# Shaping a nanobody's interface with a NifU-family protein

The target is a NifU-family protein of the SUF iron-sulfur cluster assembly system in Lactobacillaceae, possibly a single domain of it. The site is mostly helical, joining the N-terminal region to a stretch much later in the chain.

Target sequence: MGLAKLNELYKTVIIDHAQFPRHKGELADPTGEKRLKNPTCGDVIKVSVVVKDGQINDVAFDGSGCTISQASASLMTTVLIGKDVKTARKLILAFSKLISGDEIDDEDEELLGDAAIVGTVAEFPTRIKCAALAWHAMDEVLNEEGSGASD

Starting nanobody: QVQLVESGGGLVQAGASLRLSCAASGSVDSFAVSIFGWYRQAPGKQRELVAAILVSTDITNYADSVKGRFTISRDRAKNMVYLQMNSLKPEDTAVYYCNFRYRRGGKLEHSWGQGTQVTVSS

Modelled complex:
Amino acid sequence: MGLAKLNELYKTVIIDHAQFPRHKGELADPTGEKRLKNPTCGDVIKVSVVVKDGQINDVAFDGSGCTISQASASLMTTVLIGKDVKTARKLILAFSKLISGDEIDDEDEELLGDAAIVGTVAEFPTRIKCAALAWHAMDEVLNEEGSGASD
Amino acid sequence: QVQLVESGGGLVQAGASLRLSCAASGSVDSFAVSIFGWYRQAPGKQRELVAAILVSTDITNYADSVKGRFTISRDRAKNMVYLQMNSLKPEDTAVYYCNFRYRRGGKLEHSWGQGTQVTVSS
Repeated sequence: MGLAKLNELYKTVIIDHAQFPRHKGELADPTGEKRLKNPTCGDVIKVSVVVKDGQINDVAFDGSGCTISQASASLMTTVLIGKDVKTARKLILAFSKLISGDEIDDEDEELLGDAAIVGTVAEFPTRIKCAALAWHAMDEVLNEEGSGASD
Repeated sequence: QVQLVESGGGLVQAGASLRLSCAASGSVDSFAVSIFGWYRQAPGKQRELVAAILVSTDITNYADSVKGRFTISRDRAKNMVYLQMNSLKPEDTAVYYCNFRYRRGGKLEHSWGQGTQVTVSS
């Protein structure tokens, strides 16, 4: 009785983020954008950011896909808005480790917050790719922001 | 660490209501994916989950045997967790425990209260 009921709690959070996504849409004046497609299932996620002085001031996502990819993107925005780019990149790596079943630092897990729930529902290899799509897009856009040597 | 103290148990007649309280001390918001739960254990039976609430969102779940009769809730300002028990039945007789489930060091951990006795007479 107990484990099944706790798993339903986790699923409820995932469904909530898929049905009522946080920060889904467009940004008026983004400093970077990246669109990725999962060729296996056809999920498409676009991530838009405003990065200023090494801080992530805003994040939005858009696109279409399965419940897991949409919920993961929604959760990602709640985690990364307000973080500096270095911390955000560390958390992106921590999320990748978490959904692959690897151990992560307690501090990183705490900062991931509810996004850590995705690790409890990603049970098949194809779901791992769905869970990771938005975070990979975010990693790529942050690499482009950091590789921009324009002063 | 989170420490838990239950109160509100007692002896009541079938059909009555009781409200259990759980005072939590410590920082509950510093843990990812943490859950407050009420468990119960009747004599000769295994401890079972009755109700749970996810700390970050207040989303809840219930055992089938209590759904519609019991309500778990939180007062965040007072760091309290409640179990409102309506339409009590003799089979609800048990020791009720407050629980806080959290992650530390990559492991799932639990903090337990001491328990409070609920006895429902027929």

Residues are numbered sequentially along each chain, without an antibody numbering scheme. All structures and outcomes here come from computation, not from experiment. Each candidate carries substitutions in the nanobody and is compared with the working design, the best one so far.

## Arg101Tyr and Arg103Gly

In CDR3, Arg101 lies against target Leu6 and hydrogen-bonds to target Tyr10, while Arg103 forms a salt bridge with target Glu109. With tyrosine and glycine in their places, the nanobody is predicted to bind less avidly than the starting design, which stays.

The candidate has no reliable placement on the target. Glycine cannot form the salt bridge, a plausible cost, but either substitution could be responsible.

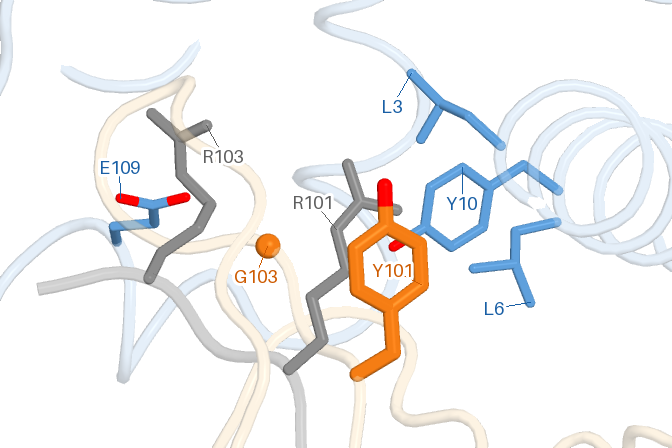
Arg101Tyr and Arg103Gly near target Leu3, Leu6, Tyr10 and Glu109, with old side chains gray, new ones orange and target residues blue. Dashes in these pictures mark polar contacts in a single prediction; the discussion ignores those that don't recur across predictions.

## Ser56Lys and Arg103Lys

Ser56 in CDR2 hydrogen-bonds to target Asp114, and Arg103 pairs with target Glu109. The predicted effect of making both lysine is weaker binding, so neither is kept.

The modelled arrangement is uncertain. Lysine retains arginine's charge but lacks its flat, branched hydrogen-bonding group; whether that matters is hidden by the accompanying substitution.

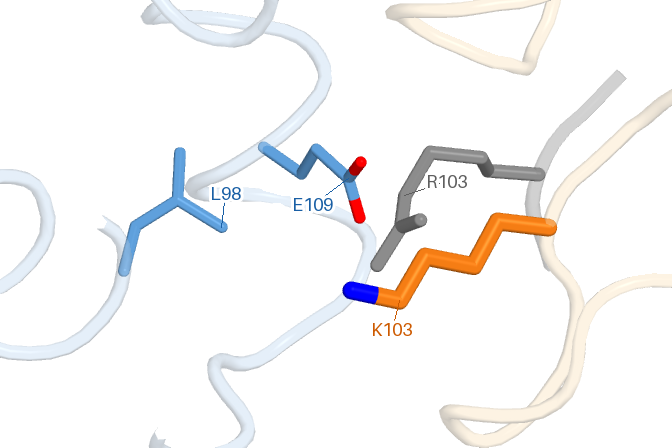
Arg103Lys beside target Leu98 and Glu109.

## Ile35Trp and Arg103His

Ile35 in CDR1 nestles among target Leu6, Leu9 and Tyr10, and Arg103 again starts from its salt bridge. Following these substitutions, the target is expected to be bound less well, and the pair is dropped.

No trustworthy complex emerges. Tryptophan may overfill the hydrophobic patch, and the shorter, mostly neutral histidine may be a poor partner for target Glu109.

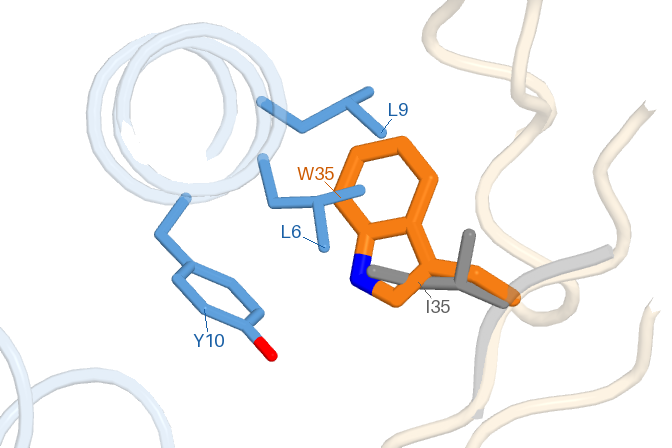
Ile35Trp, laid onto the earlier design's pose, with target Leu6, Leu9 and Tyr10.

## Ser56Lys

Here lysine alone replaces the serine bonded to target Asp114. For this variant, the computed strength of binding shrinks, and serine stays.

Its position on the target is unresolved. A positive charge near an aspartate looks attractive, but this spot may need a short hydrogen-bonding group. Since Ser56Lys suffices for a loss, the earlier double-lysine result says little about Arg103Lys.

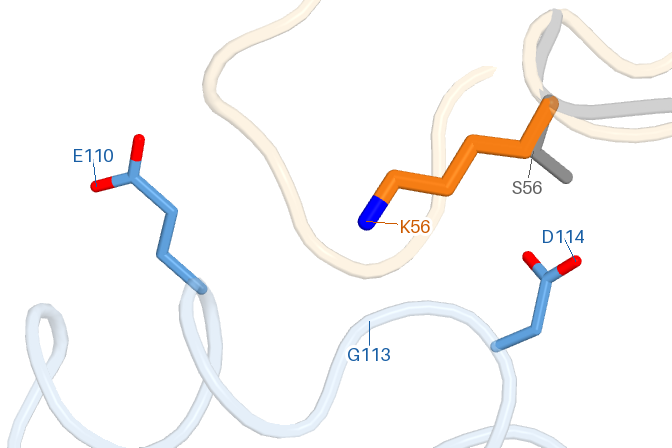
Ser56Lys, superimposed on the earlier design's pose, near target Glu110, Gly113 and Asp114.

## Ser56Arg and Gly106Ser

Arginine replaces the same hydrogen-bonding serine, and serine replaces Gly106 in CDR3, which only grazes target Glu109. In the model, the pair probably impairs binding, and it is set aside.

The fit cannot be established. Arginine may share lysine's problem of length, although losing glycine's backbone flexibility could also disturb CDR3.

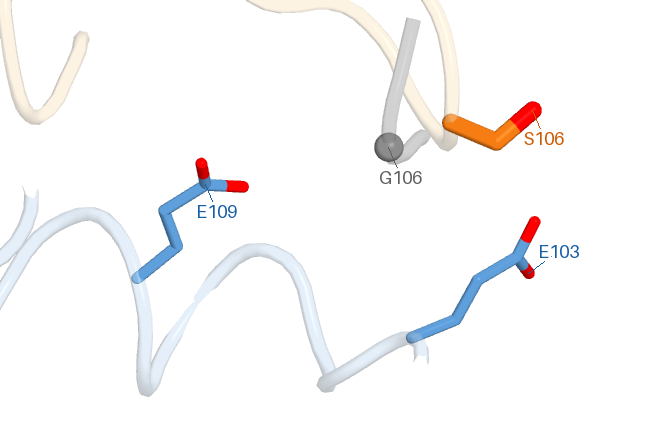
Gly106Ser, laid onto the earlier design's pose, near target Glu103 and Glu109.

## Leu54Phe

Leu54 in CDR2 rests on target Val13. Predicted binding under Leu54Phe is impaired, so leucine remains.

The candidate finds no convincing orientation. Both side chains are hydrophobic, which suggests that the larger, rigid ring has the wrong shape for this spot.

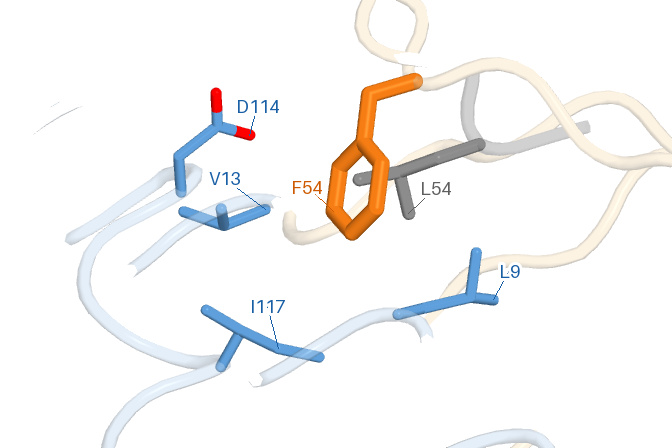
Leu54Phe among target Leu9, Val13, Asp114 and Ile117.

## Val33Asp and Arg104Trp

Val33 in CDR1 contacts target Ala116 and Ile117, while Arg104 in CDR3 just brushes target Asp106. With both substitutions, the nanobody is expected to bind less avidly, leaving the starting design in place.

The complex is too uncertain to read contacts from. Burying aspartate against nonpolar residues is usually costly, though the tryptophan may contribute too.

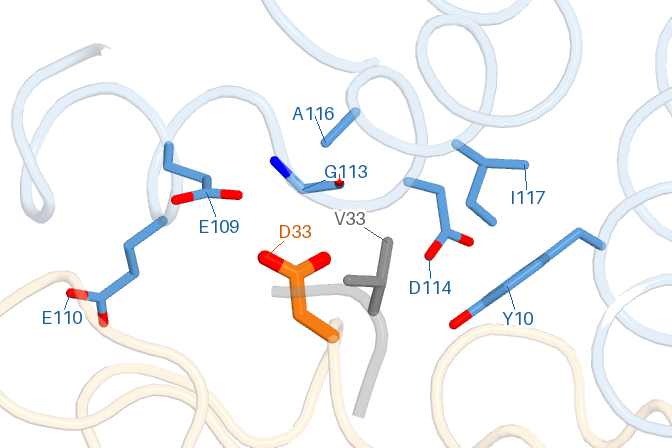
Val33Asp, placed on the earlier design's pose, with target Tyr10, Ala116, Ile117 and nearby residues.

## Phe31Tyr and Ile59Leu

Phe31 in CDR1 makes glancing contact with target Glu110, and Ile59 in CDR2 lies on target Leu9 and Thr12. The predicted effect is stronger binding, and this candidate becomes the working design.

Tyr31 has no steady partner, and Leu59 retains only target Thr12. Elsewhere, the backbone of nanobody Val33 gains a hydrogen bond to target Tyr10. A subtle reseating may explain the gain, which cannot be assigned to either substitution.

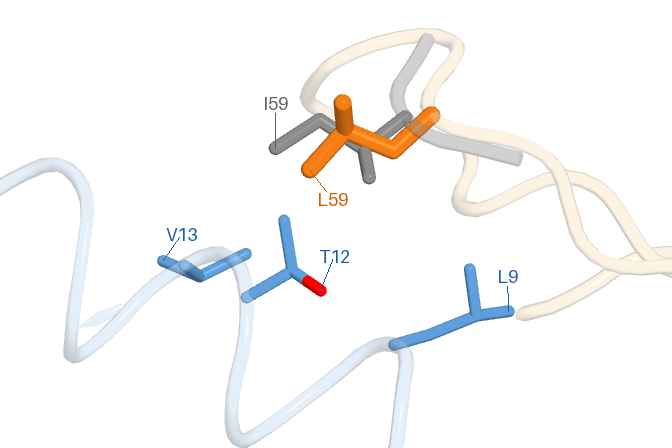
Ile59Leu beside target Leu9, Thr12 and Val13.

## Ser30Ala and Arg101Gln

Ser30 in CDR1 skims target Glu110, and Arg101 leans on target Leu6. Following these substitutions, the target is predicted to be bound less well than by the working design, so both are discarded.

No dependable binding mode appears. Glutamine may cover the leucine less effectively than arginine, but its effect cannot be separated from alanine's.

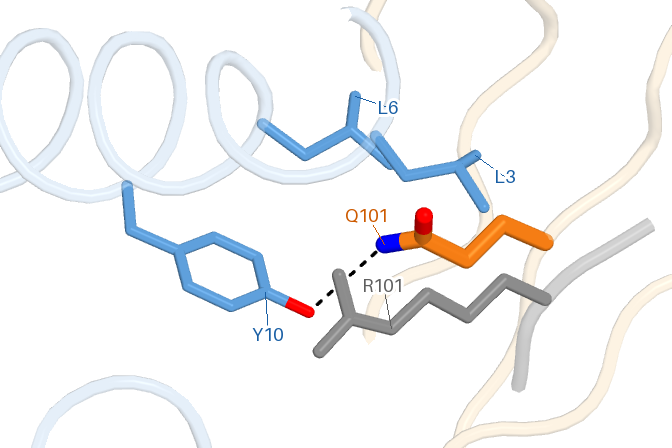
Arg101Gln near target Leu3, Leu6 and Tyr10.

## Gly105Arg

Gly105 in CDR3 hydrogen-bonds through its backbone to target Asp106. For the arginine variant, the computed strength of binding grows, and the substitution is carried forward.

The backbone bond survives, and the new side chain lies against target Glu103. The likely benefit is added contact and a positive charge beside an acidic surface.

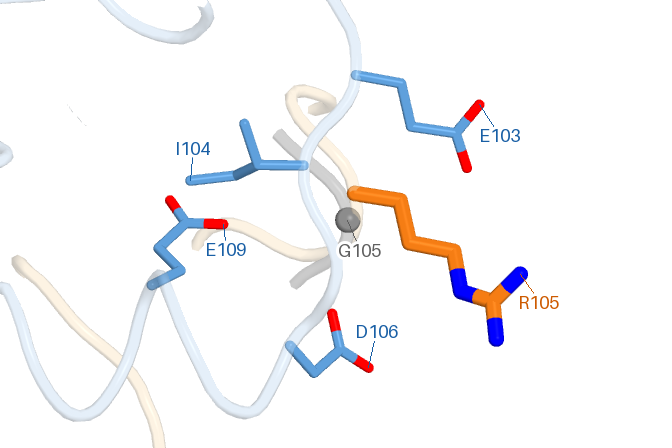
Gly105Arg with target Glu103, Ile104, Asp106 and Glu109.

## Ser30Tyr

Ser30 still has only a marginal contact with target Glu110. Ser30Tyr is predicted to improve binding greatly, and it joins the working design.

The contacts do not explain this large gain. Tyr30 has no lasting target partner, nanobody Ala32 loses contact with target Glu109, and nanobody Arg104 loses a salt bridge with target Asp106. An effect on the shape of CDR1 is one possibility.

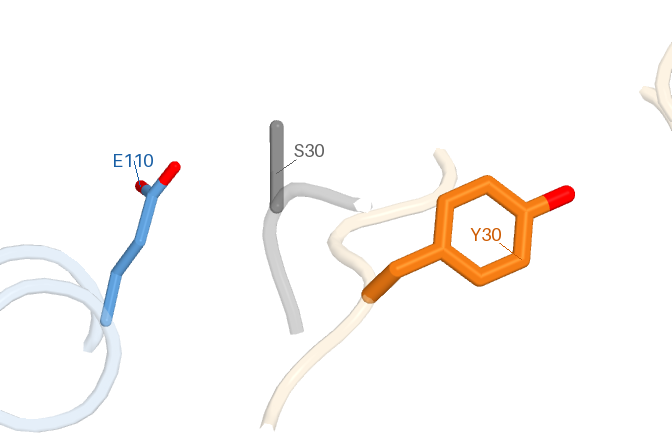
Ser30Tyr near target Glu110.

## Asn61Gln

Asn61 in CDR2 hydrogen-bonds to target Glu8 and the backbone of target Lys5, and touches target Lys5 and Leu9. Modelled binding under Asn61Gln is impaired, so asparagine stays.

Glutamine keeps the packing but loses the hydrogen bonds, probably because its extra methylene displaces the amide. Farther away, nanobody Leu49 loses target Gly2, and nanobody Arg105 loses the salt bridge it has by now formed with target Glu103.

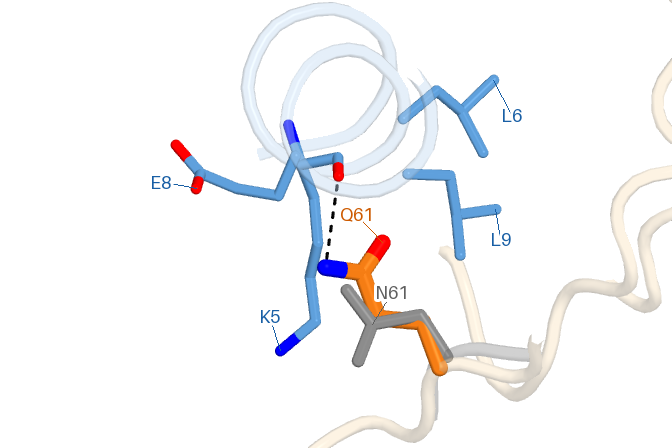
Asn61Gln with target Lys5, Leu6, Glu8 and Leu9.

## Tyr31Asn and Arg101Tyr

In the current working design, Tyr31 hydrogen-bonds to target Asp106 and touches both it and target Glu109, while Arg101 contacts target Leu6. With both substitutions, the nanobody is predicted to bind more avidly, and both are adopted.

Asn31 keeps only target Glu109, but Tyr101 spreads across target Leu3, Leu6 and Tyr10. An aromatic ring plausibly suits this hydrophobic patch, although it is not tested alone. Its earlier pairing with Arg103Gly may have suffered from the missing arginine or the different background.

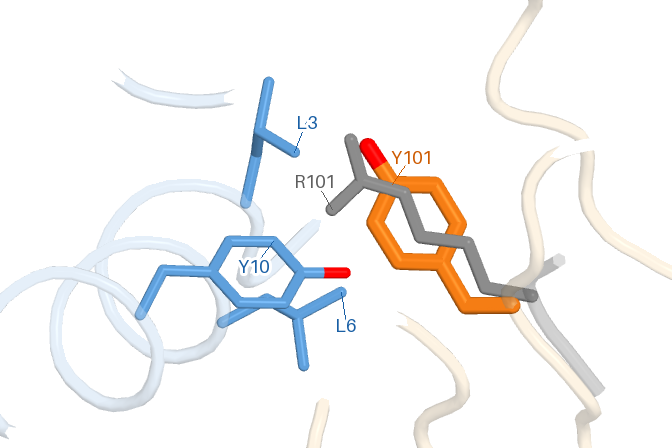
Arg101Tyr against target Leu3, Leu6 and Tyr10.

## Asn31Tyr and Val33Ala

Asn31 touches target Glu109. Val33 contacts target Tyr10, Ala116, Ile117 and Thr120, and its backbone bonds to that tyrosine. The predicted effect is binding that is neither clearly stronger nor weaker, so the working design is unchanged.

Tyr31 finds no consistent partner. Ala33 keeps the backbone bond and target Ala116 and Ile117, perhaps the essential contacts here. Nanobody Tyr30 gains target Glu110, which may help offset Ala32 losing target Asp114 and Ile117, and Leu54 losing target Leu9.

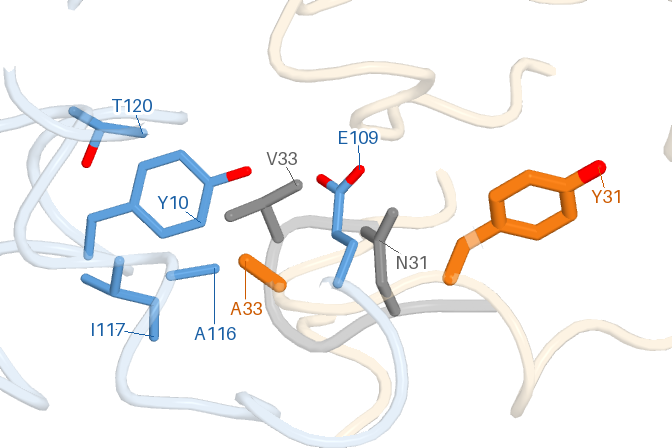
Val33Ala and Asn31Tyr with target Tyr10, Glu109, Ala116, Ile117 and Thr120.

## Asn31Tyr and Ser56Leu

Asn31 again starts against target Glu109, and Ser56 bonds to target Asp114. Following these substitutions, the target is expected to be bound less well, and neither is retained.

Tyr31 shifts to target Asp106 and Glu110, and nanobody Tyr101 loses target Tyr10. Leu56 touches target Asp114 but cannot hydrogen-bond through its side chain. That is a likely cost, consistent with the other replacements of Ser56, though it is not isolated here.

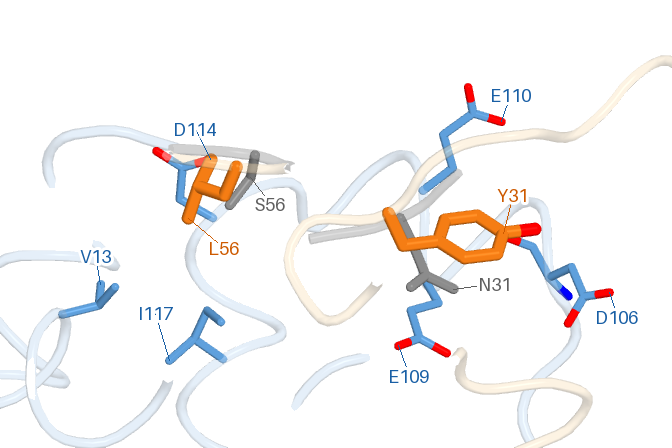
Asn31Tyr and Ser56Leu with target Val13, Asp106, Glu109, Glu110, Asp114 and Ile117.

## What this target wants from a binder

The best design carries Ser30Tyr, Phe31Asn, Ile59Leu, Arg101Tyr and Gly105Arg. It has a confidently modelled interface and is predicted to bind far better than the starting nanobody.

Final nanobody: QVQLVESGGGLVQAGASLRLSCAASGSVDYNAVSIFGWYRQAPGKQRELVAAILVSTDLTNYADSVKGRFTISRDRAKNMVYLQMNSLKPEDTAVYYCNFYYRRRGKLEHSWGQGTQVTVSS

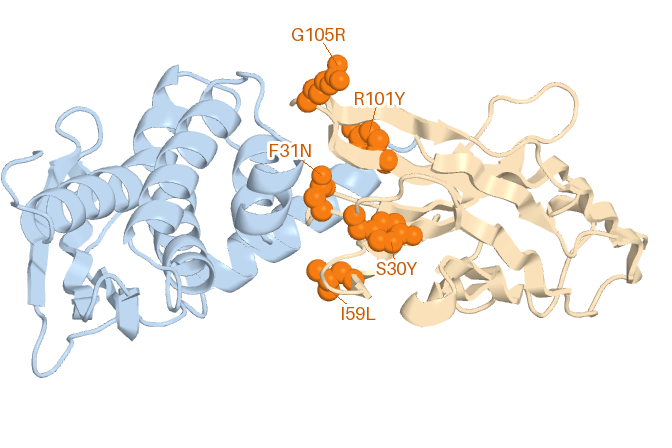
The final complex, with the target pale blue, the nanobody pale orange and side chains that differ from the start as orange spheres.

The predictions favor well-fitted hydrophobic cover for target Leu3, Leu6, Leu9 and Tyr10, supplied by nanobody Ile35, Leu49, Leu54 and Tyr101. Nanobody position 33 suits a small nonpolar residue against target Ala116 and Ile117, and Leu59 covers target Thr12.

Around this core, they favor polar partners of the right reach: nanobody Ser56 for target Asp114, and Asn61 for target Glu8 and the Lys5 backbone. Nanobody Arg103 and Arg105 pair with target Glu109 and Glu103, while framework Asp64 pairs with target Lys5. Tyrosine is strongly favored at nanobody position 30, for reasons the contacts leave open.

The predictions argue against longer side chains at nanobody positions 56 and 61 and against phenylalanine at 54. More tentatively, since these appear only in pairs, they discourage tryptophan at 35, aspartate at 33 and any replacement of Arg103.